# Tuning a nanobody against a four-helix bundle

A tryptophan near the end of a helix sits in the middle of this binding site, with side chains from the starting nanobody gathered around it. It belongs to our target, a ClbS/DfsB family four-helix bundle protein from a Chloroflexota bacterium. Every structure and binding effect here comes from computation, and none is measured.

The target, possibly one domain of a longer protein: MDERRMTSQEVSEAVTRERGRLMGAIRALGDRASTVRVTDEGWTAKDVLAHCIHWVGQIAWGMGARMEQPAWVAGVEGRPSADDWNARVVEHYRLASLEQVIKDFDRAADALAQETRARSDEQINATDAIPWGGNRPLWQQIGAETFDHWPEHTAAIEQAAARDR

The starting nanobody: EVQLVESGGGTVQPGGSLRLSCEVSGTDIRISNLGWDRQAPGKQRELVATILFTGETRYADSVKGRFAISRDKDKNTVYLEMNNLKPEDTAVYYCDVVYYDEDTGIFLQSWGQGTQVTVSS

The two are predicted to dock like this:
Amino acid sequence: MDERRMTSQEVSEAVTRERGRLMGAIRALGDRASTVRVTDEGWTAKDVLAHCIHWVGQIAWGMGARMEQPAWVAGVEGRPSADDWNARVVEHYRLASLEQVIKDFDRAADALAQETRARSDEQINATDAIPWGGNRPLWQQIGAETFDHWPEHTAAIEQAAARDR
Amino acid sequence: EVQLVESGGGTVQPGGSLRLSCEVSGTDIRISNLGWDRQAPGKQRELVATILFTGETRYADSVKGRFAISRDKDKNTVYLEMNNLKPEDTAVYYCDVVYYDEDTGIFLQSWGQGTQVTVSS
């Protein structure tokens, strides 16, 4: 039975590579990152980056990073969907500058990168590294919020930038 | 509801020792990341020590070799042993937990009310 594995270095390199591509696409839009729609739901590139803050931060926290709890998680009860969480974080940043969103994204992504580099190859492939992980390797959980997720966003942003011409 | 109750603070002479305790309810520390932070008057809260659910420990440079974080999983309690205390260690000490909340589907953080540690010269 084939079981895919990644080294800690491969995971760190994939996160770094796809972060660079995503941030390059954001910066290429410049001021338009806050206005050009990049998803069918009407999100801008700023909104796309904002929702990444939440999910990247969540993985980093599960791995042991110490960051200030986000304001948008306060007071929530019941069983919010992923879409509900996305809406909350996007609303939190609605009036914020792109620069503020980039700063907060960089803080979360830096924390995740630090936690990733601290893992051995055995740890990055462990399936019980985070209790909610559903028997998935840690590298796959990291990937789901980064290098297996960001490329779709990068492509959408690049396509929107081309259309806006 | 997750609650944390710190105890064990007090006043000691420089070079003295204290043991802080933090009883956690509402979540299982076997699957949570725990920590101690401190805040001196007029200063920002700073990380002191962390113990991950895996048992891995981390310390601020200012306390390495003097402080030890530990836990008793049966009592759902985290401890901070503080030795060779210095006036600079005077602060309110807070424990915290980062835990997965199955109802909301995300990690949340909760803090205790704090316990005062005073090291008088």
């Amino acid at each position: 039975m084939d079981e895919r594995r990644m080294t800690s270095q491969e995971v760190s390199e994939a996160v770094t590579r796809e972060r660079g591509r995503l941030m390059g696409a954001i910066r290429a839009l410049g001021d338009r990152a806050s206005t050009v729609r990049v998803t069918d739901e009407g999100w801008t590139a700023k909104d796309v980056l904002a929702h990444c803050i939440h999910w990247v931060g969540q993985i980093a926290w599960g791995m042991g990073a110490r960051m200030e709890q986000p304001a948008w998680v306060a007071g929530v009860e019941g069983r919010p969907s992923a879409d509900d969480w996305n809406a909350r974080v996007v609303e939190h940043y609605r009036l914020a500058s792109l620069e503020q969103v980039i700063k907060d994204f960089d803080r979360a992504a830096d924390a995740l990168a630090q936690e990733t580099r601290a893992r051995s190859d055995e740890q990055i492939n462990a399936t019980d590294a985070i209790p909610w992980g559903g028997n998935r390797p840690l590298w796959q959980q990291i990937g789901a919020e980064t290098f297996d997720h960001w490329p779709e966003h990068t492509a959408a942003i690049e396509q929107a930038a081309a259309r806006d011409r | 509801e997750v609650q944390l109750v710190e105890s064990g603070g007090g006043t000691v002479q420089p070079g003295g020792s204290l043991r802080l305790s933090c009883e956690v309810s509402g979540t299982d520390i076997r699957i949570s990341n725990l920590g101690w932070d401190r805040q001196a008057p007029g200063k920002q809260r700073e990380l002191v020590a962390t113990i991950l659910f895996t048992g891995e420990t981390r310390y601020a440079d200012s306390v390495k070799g003097r402080f030890a974080i530990s836990r008793d999983k049966d009592k759902n309690t985290v401890y901070l042993e503080m030795n060779n205390l210095k006036p600079e260690d005077t602060a309110v000490y807070y424990c915290d937990v980062v835990y997965y909340d199955e109802d909301t589907g995300i990690f949340l953080q909760s803090w205790g009310q704090g316990t005062q540690v005073t090291v008088s010269s």

That tryptophan is Trp61. Numbering runs sequentially along each chain, with no antibody scheme. Each design makes one mutation to the baseline, meaning the best binder so far.

## 1. Leu108 to Asp

Problem: If we mutate the binder's Leu108 to Asp, should we expect an improvement?

Solution: No, expect a decline. In CDR3, leucine rests against the target's Val73. Aspartate trades that greasy contact for a hydrogen bond to target Gln69, while the binder's Gln109 loses its backbone bond to the same residue. The exchange apparently doesn't pay here.

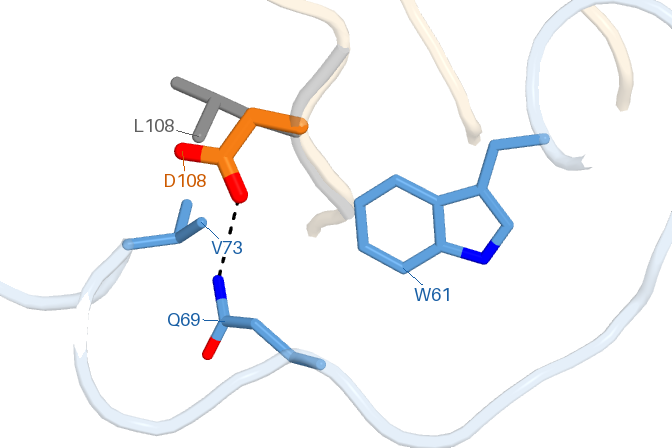
Leu108 to Asp near Trp61, Gln69 and Val73, with the old side chain gray, the new one orange and target residues blue. These views use one predicted model apiece and draw its polar contacts as dashes; the text follows the consensus of the predictions, so the two can differ.

## 2. Gln109 to Leu

Problem: Would Gln109 to Leu, also in CDR3, be worth keeping?

Solution: Not especially; predicted binding barely changes. Both residues lie against the target's Trp61 and bond to its Gln69 through their backbone. Leucine adds packing with Gln69, and the binder's Asn33 and Val98 pick up contacts with target Arg66, to no clear benefit. Glutamine stays.

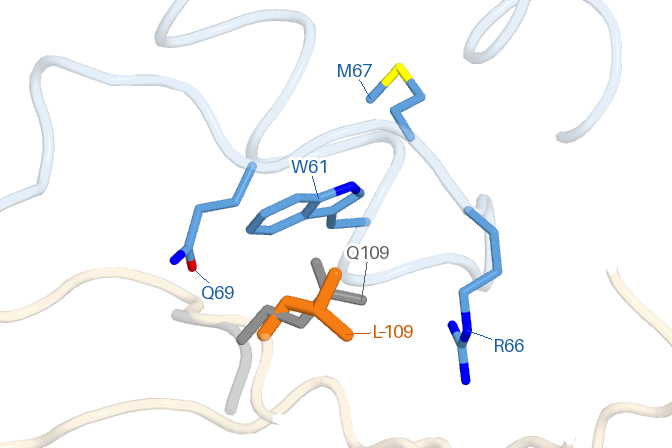
Gln109 to Leu, with target Trp61, Arg66, Met67 and Gln69.

## 3. Leu34 to Gly

Problem: Is the Leu34 to Gly variant a poorer binder than the baseline?

Solution: No, it is predicted to be equivalent. This CDR1 leucine makes a backbone hydrogen bond to the target's Arg66, which glycine only grazes. The bond seems dispensable, but with nothing gained, leucine stays.

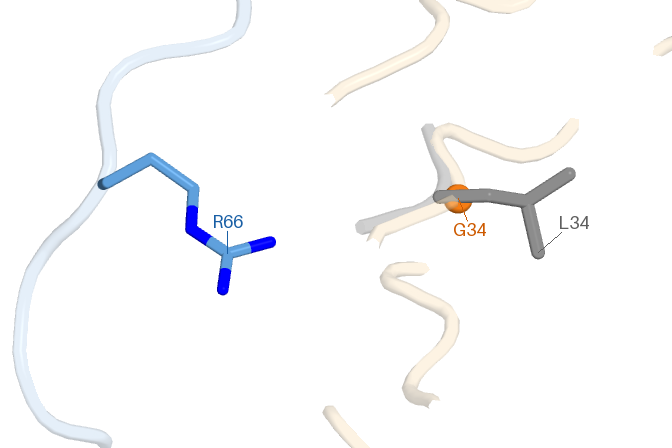
Leu34 to Gly beside target Arg66.

## 4. Thr104 to Lys

Problem: Should we expect an improvement from Thr104 to Lys in CDR3?

Solution: Yes, an improvement is expected. Threonine touches the target's Pro80 and makes a backbone hydrogen bond to its Trp85. Lysine keeps both and also lies against Trp85, so its long hydrocarbon stem may be what helps. Nearby, binder Asp103 gains packing with target Arg79, while binder Ile106 leaves target His54. Lys104 joins the baseline.

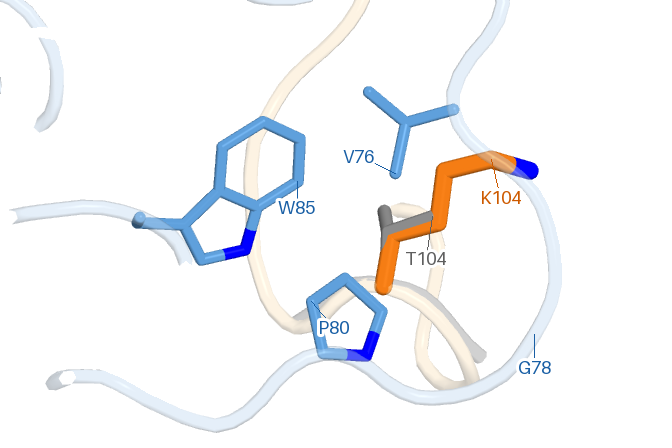
Thr104 to Lys, with target Val76, Gly78, Pro80 and Trp85.

## 5. Leu52 to Trp

Problem: Would Leu52 to Trp in CDR2 be worth adopting?

Solution: No, predicted binding declines sharply. Leucine only skims the target's Met63, Gly64 and Arg119, and tryptophan makes no firmer contact. Meanwhile the binder's Arg58 loses its hydrogen bond to the Gly64 backbone. A bulky ring here probably disturbs its neighbors.

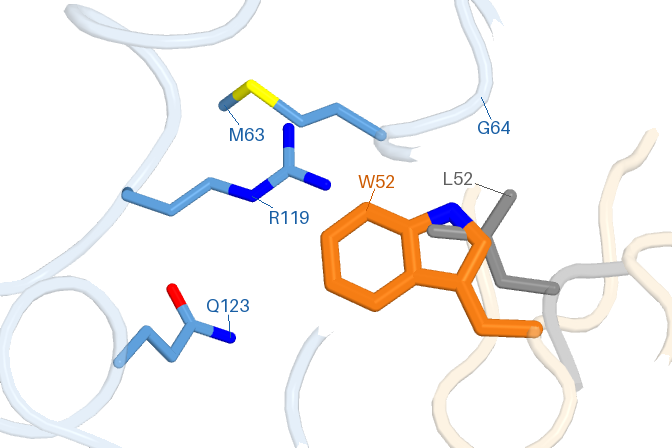
Leu52 to Trp, with target Met63, Gly64, Arg119 and Gln123.

## 6. Arg58 to Asn

Problem: Does Arg58 to Asn in CDR2 give a poorer binder?

Solution: Yes, a poorer one by prediction. Despite the like charge of target Arg119 nearby, arginine forms a salt bridge with the target's Glu115 and bonds to the backbone of Met63 and Gly64. Short, neutral asparagine holds on to none of them. Gains elsewhere, including a hydrogen bond from binder Glu56 to target Gln123, evidently don't compensate.

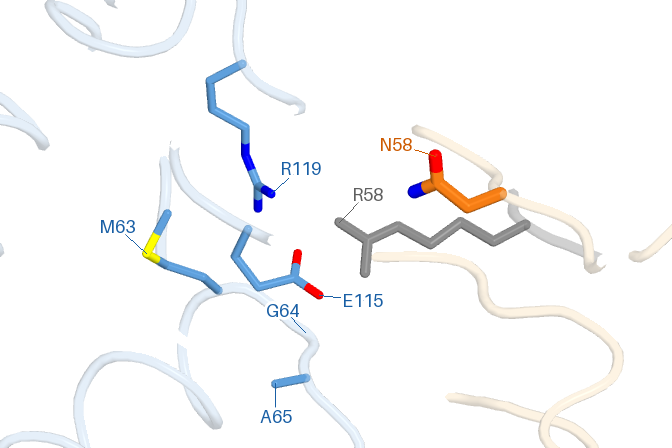
Arg58 to Asn, with target Met63, Gly64, Glu115 and Arg119.

## 7. Phe53 to Tyr

Problem: If we introduce Phe53 to Tyr in CDR2, should the binder improve?

Solution: Yes, we expect it to. Phenylalanine sits on the target loop of Ala129, Ile130 and Pro131. Tyrosine keeps Ala129 and Ile130, reaches Met63 and hydrogen-bonds to target Arg119. Its hydroxyl plausibly suits this border between greasy and polar surface. The binder's Ile31 takes over Pro131, and its Leu52 settles against target Gly64. Tyr53 is carried forward.

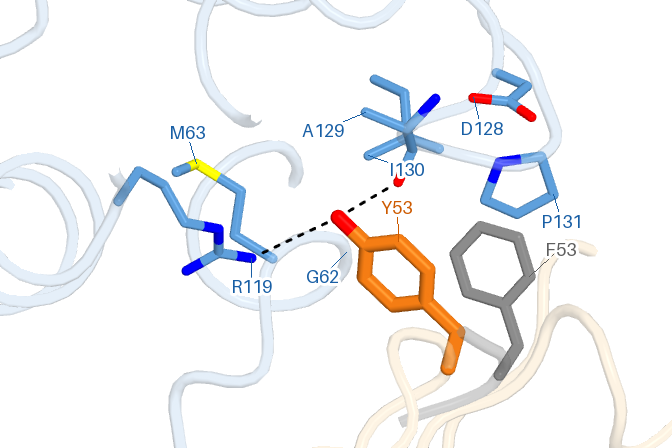
Phe53 to Tyr, with target Met63, Arg119, Ala129, Ile130 and Pro131.

## 8. Leu108 to Asp

Problem: With Lys104 and Tyr53 in place, would Leu108 to Asp be worth keeping?

Solution: Not especially; modelled binding hardly moves. Aspartate again swaps the target's Val73 for a bond to Gln69, displacing the one from binder Gln109. This time the binder's Lys104 bonds to the backbone of target Val76, and its Ile106 meets target Trp55, which may offset the loss. Leucine stays.

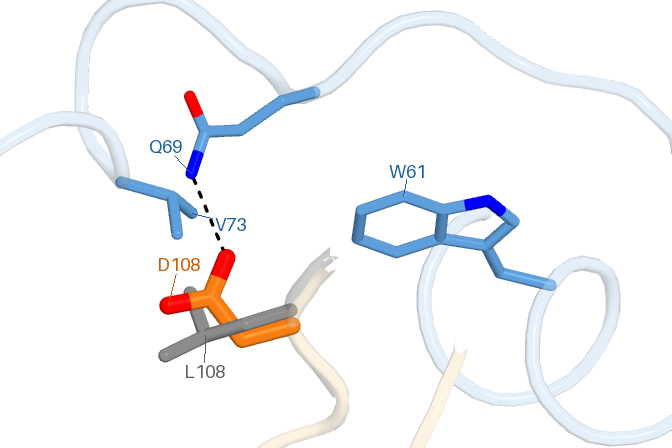
Leu108 to Asp, with target Trp61, Gln69 and Val73.

## 9. Gln109 to Thr

Problem: Is the Gln109 to Thr variant poorer than the baseline?

Solution: Yes, it is predicted to bind less well. Threonine retains the backbone bond to the target's Gln69 and nestles against that residue, but loses Trp61. The shorter side chain probably cannot reach the ring.

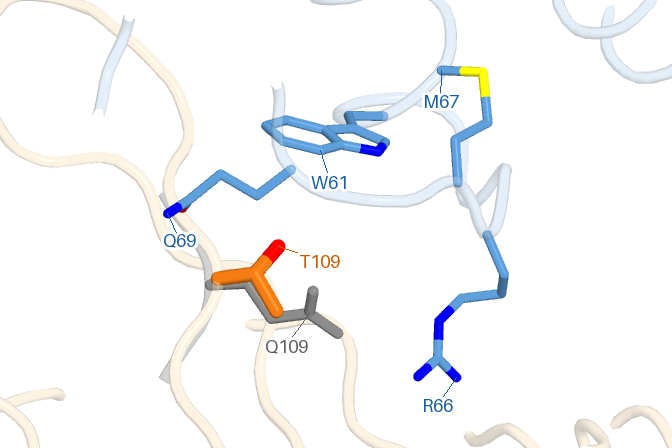
Gln109 to Thr, with target Trp61, Arg66, Met67 and Gln69.

## 10. Asn33 to Arg

Problem: Should we expect Asn33 to Arg in CDR1 to improve the binder?

Solution: No, expect no meaningful change. Asparagine hydrogen-bonds to the target backbone at Trp61 and Gly62. Arginine bonds to the backbone of Ala65 instead and brings its charge close to target Arg66, whose salt bridge with binder Asp96 disappears. The binder's Ser32 steps in at Trp61 and Gly62, perhaps evening things out. Asparagine stays.

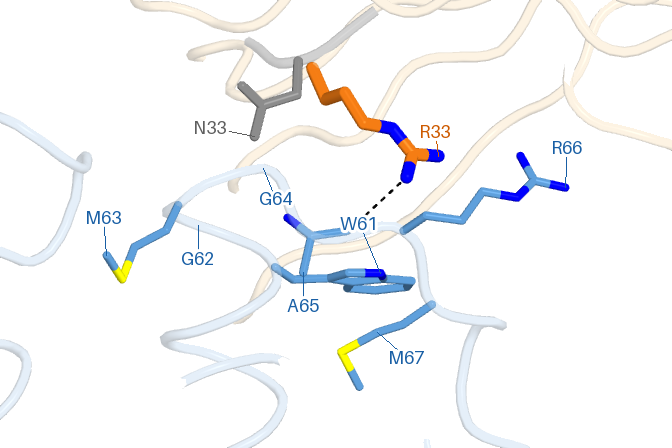
Asn33 to Arg, with target Trp61, Gly62, Ala65 and Arg66.

## 11. Arg58 to Gln

Problem: Would Arg58 to Gln be worth adopting?

Solution: No, computed binding falls steeply. Like asparagine, glutamine finds no lasting partner, and the salt bridge to the target's Glu115 is gone. The binder's Tyr53 also leaves target Met63 and Arg119 for backbone bonds to Asp128 and Ile130. Both neutral replacements suggest that arginine's charge and reach matter.

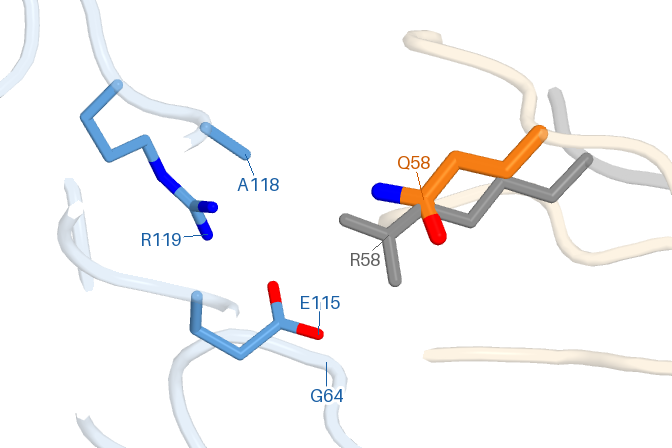
Arg58 to Gln, with target Gly64, Glu115 and Arg119.

## 12. Asn33 to Asp

Problem: Does Asn33 to Asp make a poorer binder?

Solution: Yes, a far poorer one in the prediction. Aspartate has asparagine's shape but cannot donate side-chain hydrogen bonds, and the bonds to the target's Trp61 and Gly62 backbone vanish. Binder Leu52 also loses target Gly64, and Tyr53 loses Met63 and Arg119. Since arginine is tolerated, this spot likely wants a donor facing the backbone carbonyls.

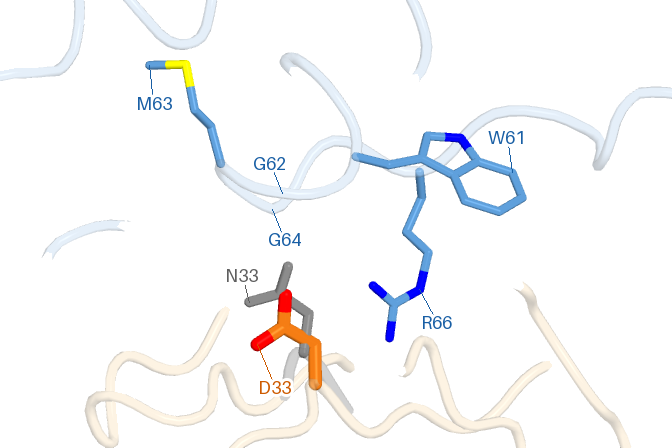
Asn33 to Asp, with target Trp61, Gly62, Gly64 and Arg66.

## 13. Tyr100 to Val

Problem: If we introduce Tyr100 to Val in CDR3, should we expect an improvement?

Solution: No, expect a large decline. Both residues touch the target's Trp132, but valine offers much less surface than an aromatic ring. That may loosen this side of the interface: binder Ile31 loses target Pro131, and Tyr53 shifts onto it, away from Met63 and Arg119.

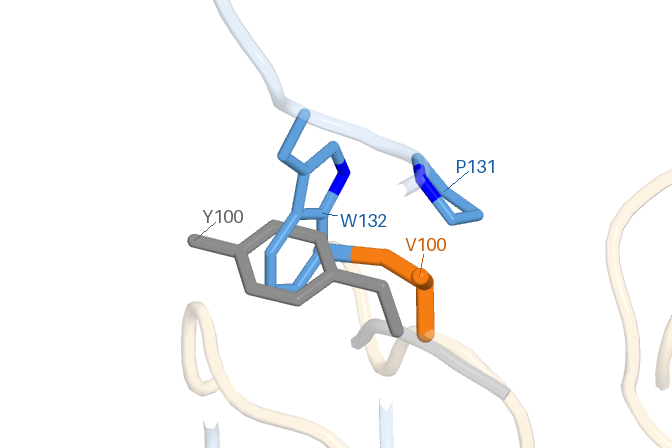
Tyr100 to Val beside target Pro131 and Trp132.

## 14. Leu52 to Tyr

Problem: Would Leu52 to Tyr be worth keeping?

Solution: No, predicted binding drops a long way. Tyrosine sits against the target's Gly64 just as leucine does, but neighboring Tyr53 loses its hold on target Met63, Arg119 and Ile130. A new bond from binder Thr50 to target Arg66 is no rescue. As with tryptophan, the ring seems too big for this spot.

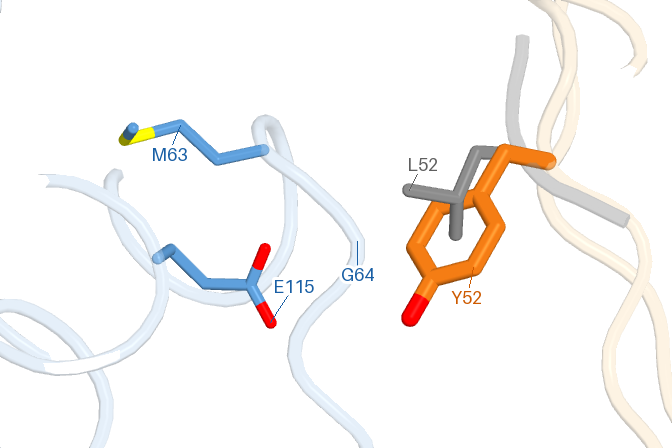
Leu52 to Tyr, with target Met63, Gly64 and Glu115.

## 15. Asp96 to Trp

Problem: Is the Asp96 to Trp variant a poorer binder than the baseline?

Solution: No, it is predicted to be better. This CDR3 aspartate forms a salt bridge with the target's Arg66, whereas tryptophan merely brushes it. No other contact changes, so the contacts don't explain the gain. Trp96 enters the baseline.

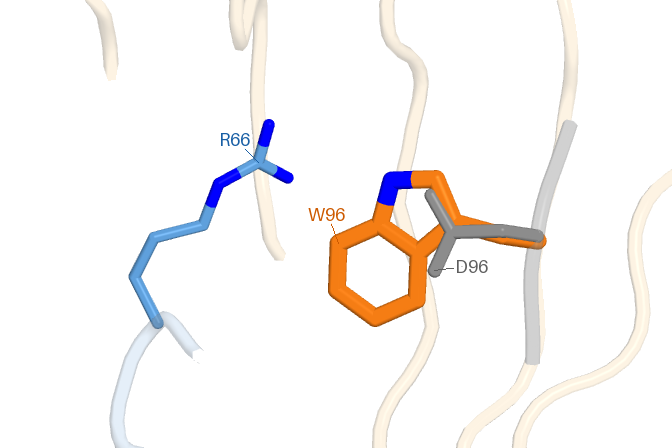
Asp96 to Trp beside target Arg66.

## 16. Gln109 to Leu

Problem: On the baseline carrying Trp96, should we expect Gln109 to Leu to help?

Solution: No, expect a decline. Leucine again keeps the target's Trp61 and the backbone bond to Gln69, and adds packing with Gln69. The extra Arg66 contacts of design 2 don't appear, but nothing visible is lost, leaving the cause unclear. A mutation that is neutral in one background can be costly in another.

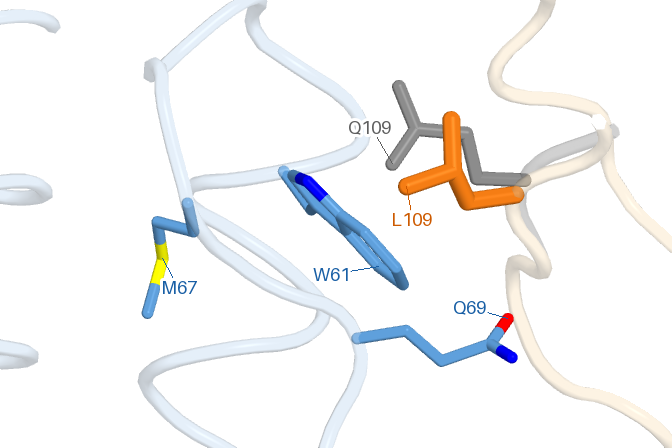
Gln109 to Leu, with target Trp61, Met67 and Gln69.

## 17. Trp96 to Phe

Problem: Would Trp96 to Phe be worth adopting?

Solution: No, modelled binding declines. Both rings make only glancing contact with the target's Arg66, so the interface offers no explanation. An aromatic ring alone is apparently not enough to match tryptophan.

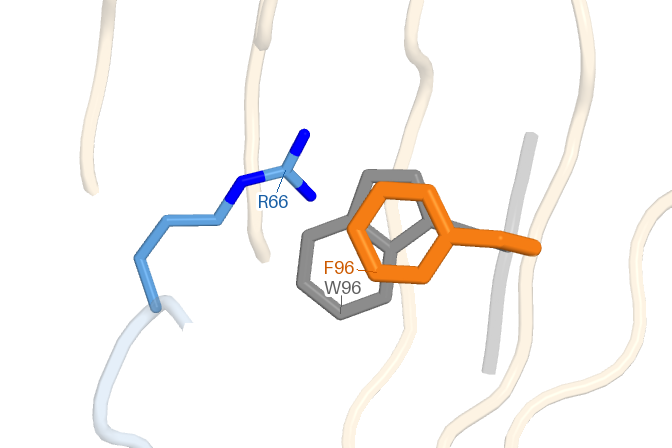
Trp96 to Phe beside target Arg66.

## 18. Leu108 to Ala

Problem: Does Leu108 to Ala give a poorer binder?

Solution: Yes, that is the prediction. Alanine falls short of the target's Val73 and only skims Trp61 and Gln69. Binder Lys104 gains a bond to the backbone of target Val76, yet the design still suffers. Leucine's Val73 contact seems useful, although design 8 suggests other contacts can make up for it.

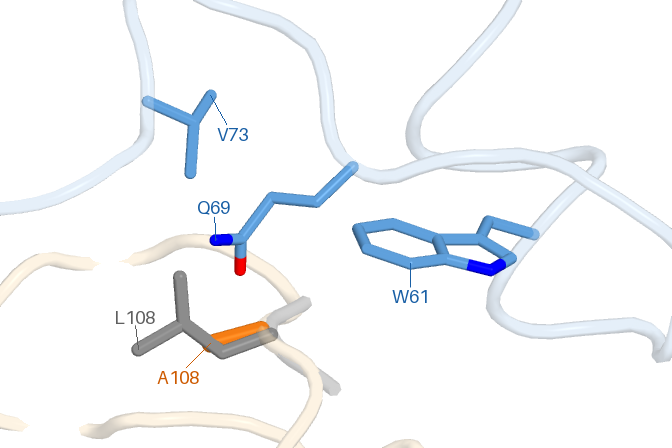
Leu108 to Ala, with target Trp61, Gln69 and Val73.

## The final design

The best design is number 15, which carries Thr104 to Lys, Phe53 to Tyr and Asp96 to Trp. Its interface is confidently modelled, and it is predicted to bind far better than the start. Target Arg66 still has a salt bridge, here with framework Asp37.

The final sequence: EVQLVESGGGTVQPGGSLRLSCEVSGTDIRISNLGWDRQAPGKQRELVATILYTGETRYADSVKGRFAISRDKDKNTVYLEMNNLKPEDTAVYYCWVVYYDEDKGIFLQSWGQGTQVTVSS

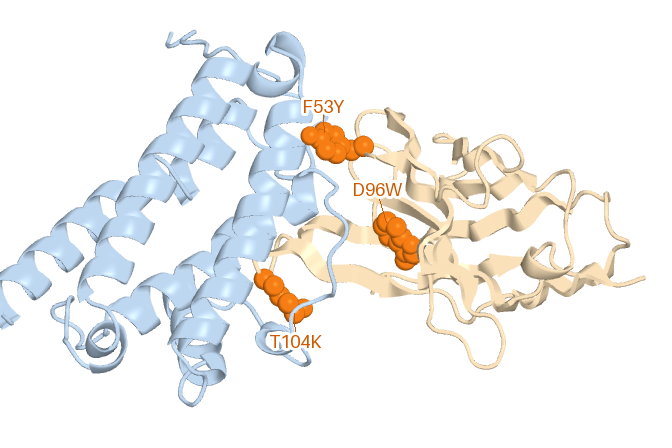
The whole final complex, with the target pale blue, the binder pale orange and the mutated side chains as orange spheres.

## What this target wants

The predictions favor a CDR3 that covers the target's hydrophobic surface: Tyr100 on Trp132, the long stem of Lys104 by Pro80 and Trp85, Leu108 on Val73 and Gln109 on Trp61. The binder's Val98, Ile106 and Phe107 fill out this patch and Asp103 pairs with target Arg79, though these positions are untested.

In CDR1 and CDR2, they favor a hydrogen-bond donor at 33 for the target backbone, tyrosine at 53 to combine packing with a bond to target Arg119, and arginine at 58 to reach target Glu115. Tryptophan is preferred at 96, for reasons the contacts don't reveal.

They disfavor aromatic bulk at binder position 52, aspartate at 33, neutral amides at 58 and smaller side chains at 100, 108 and 109. An added contact is no guarantee of better predicted binding, and the steepest declines all come with neighboring residues losing their own hold on the target.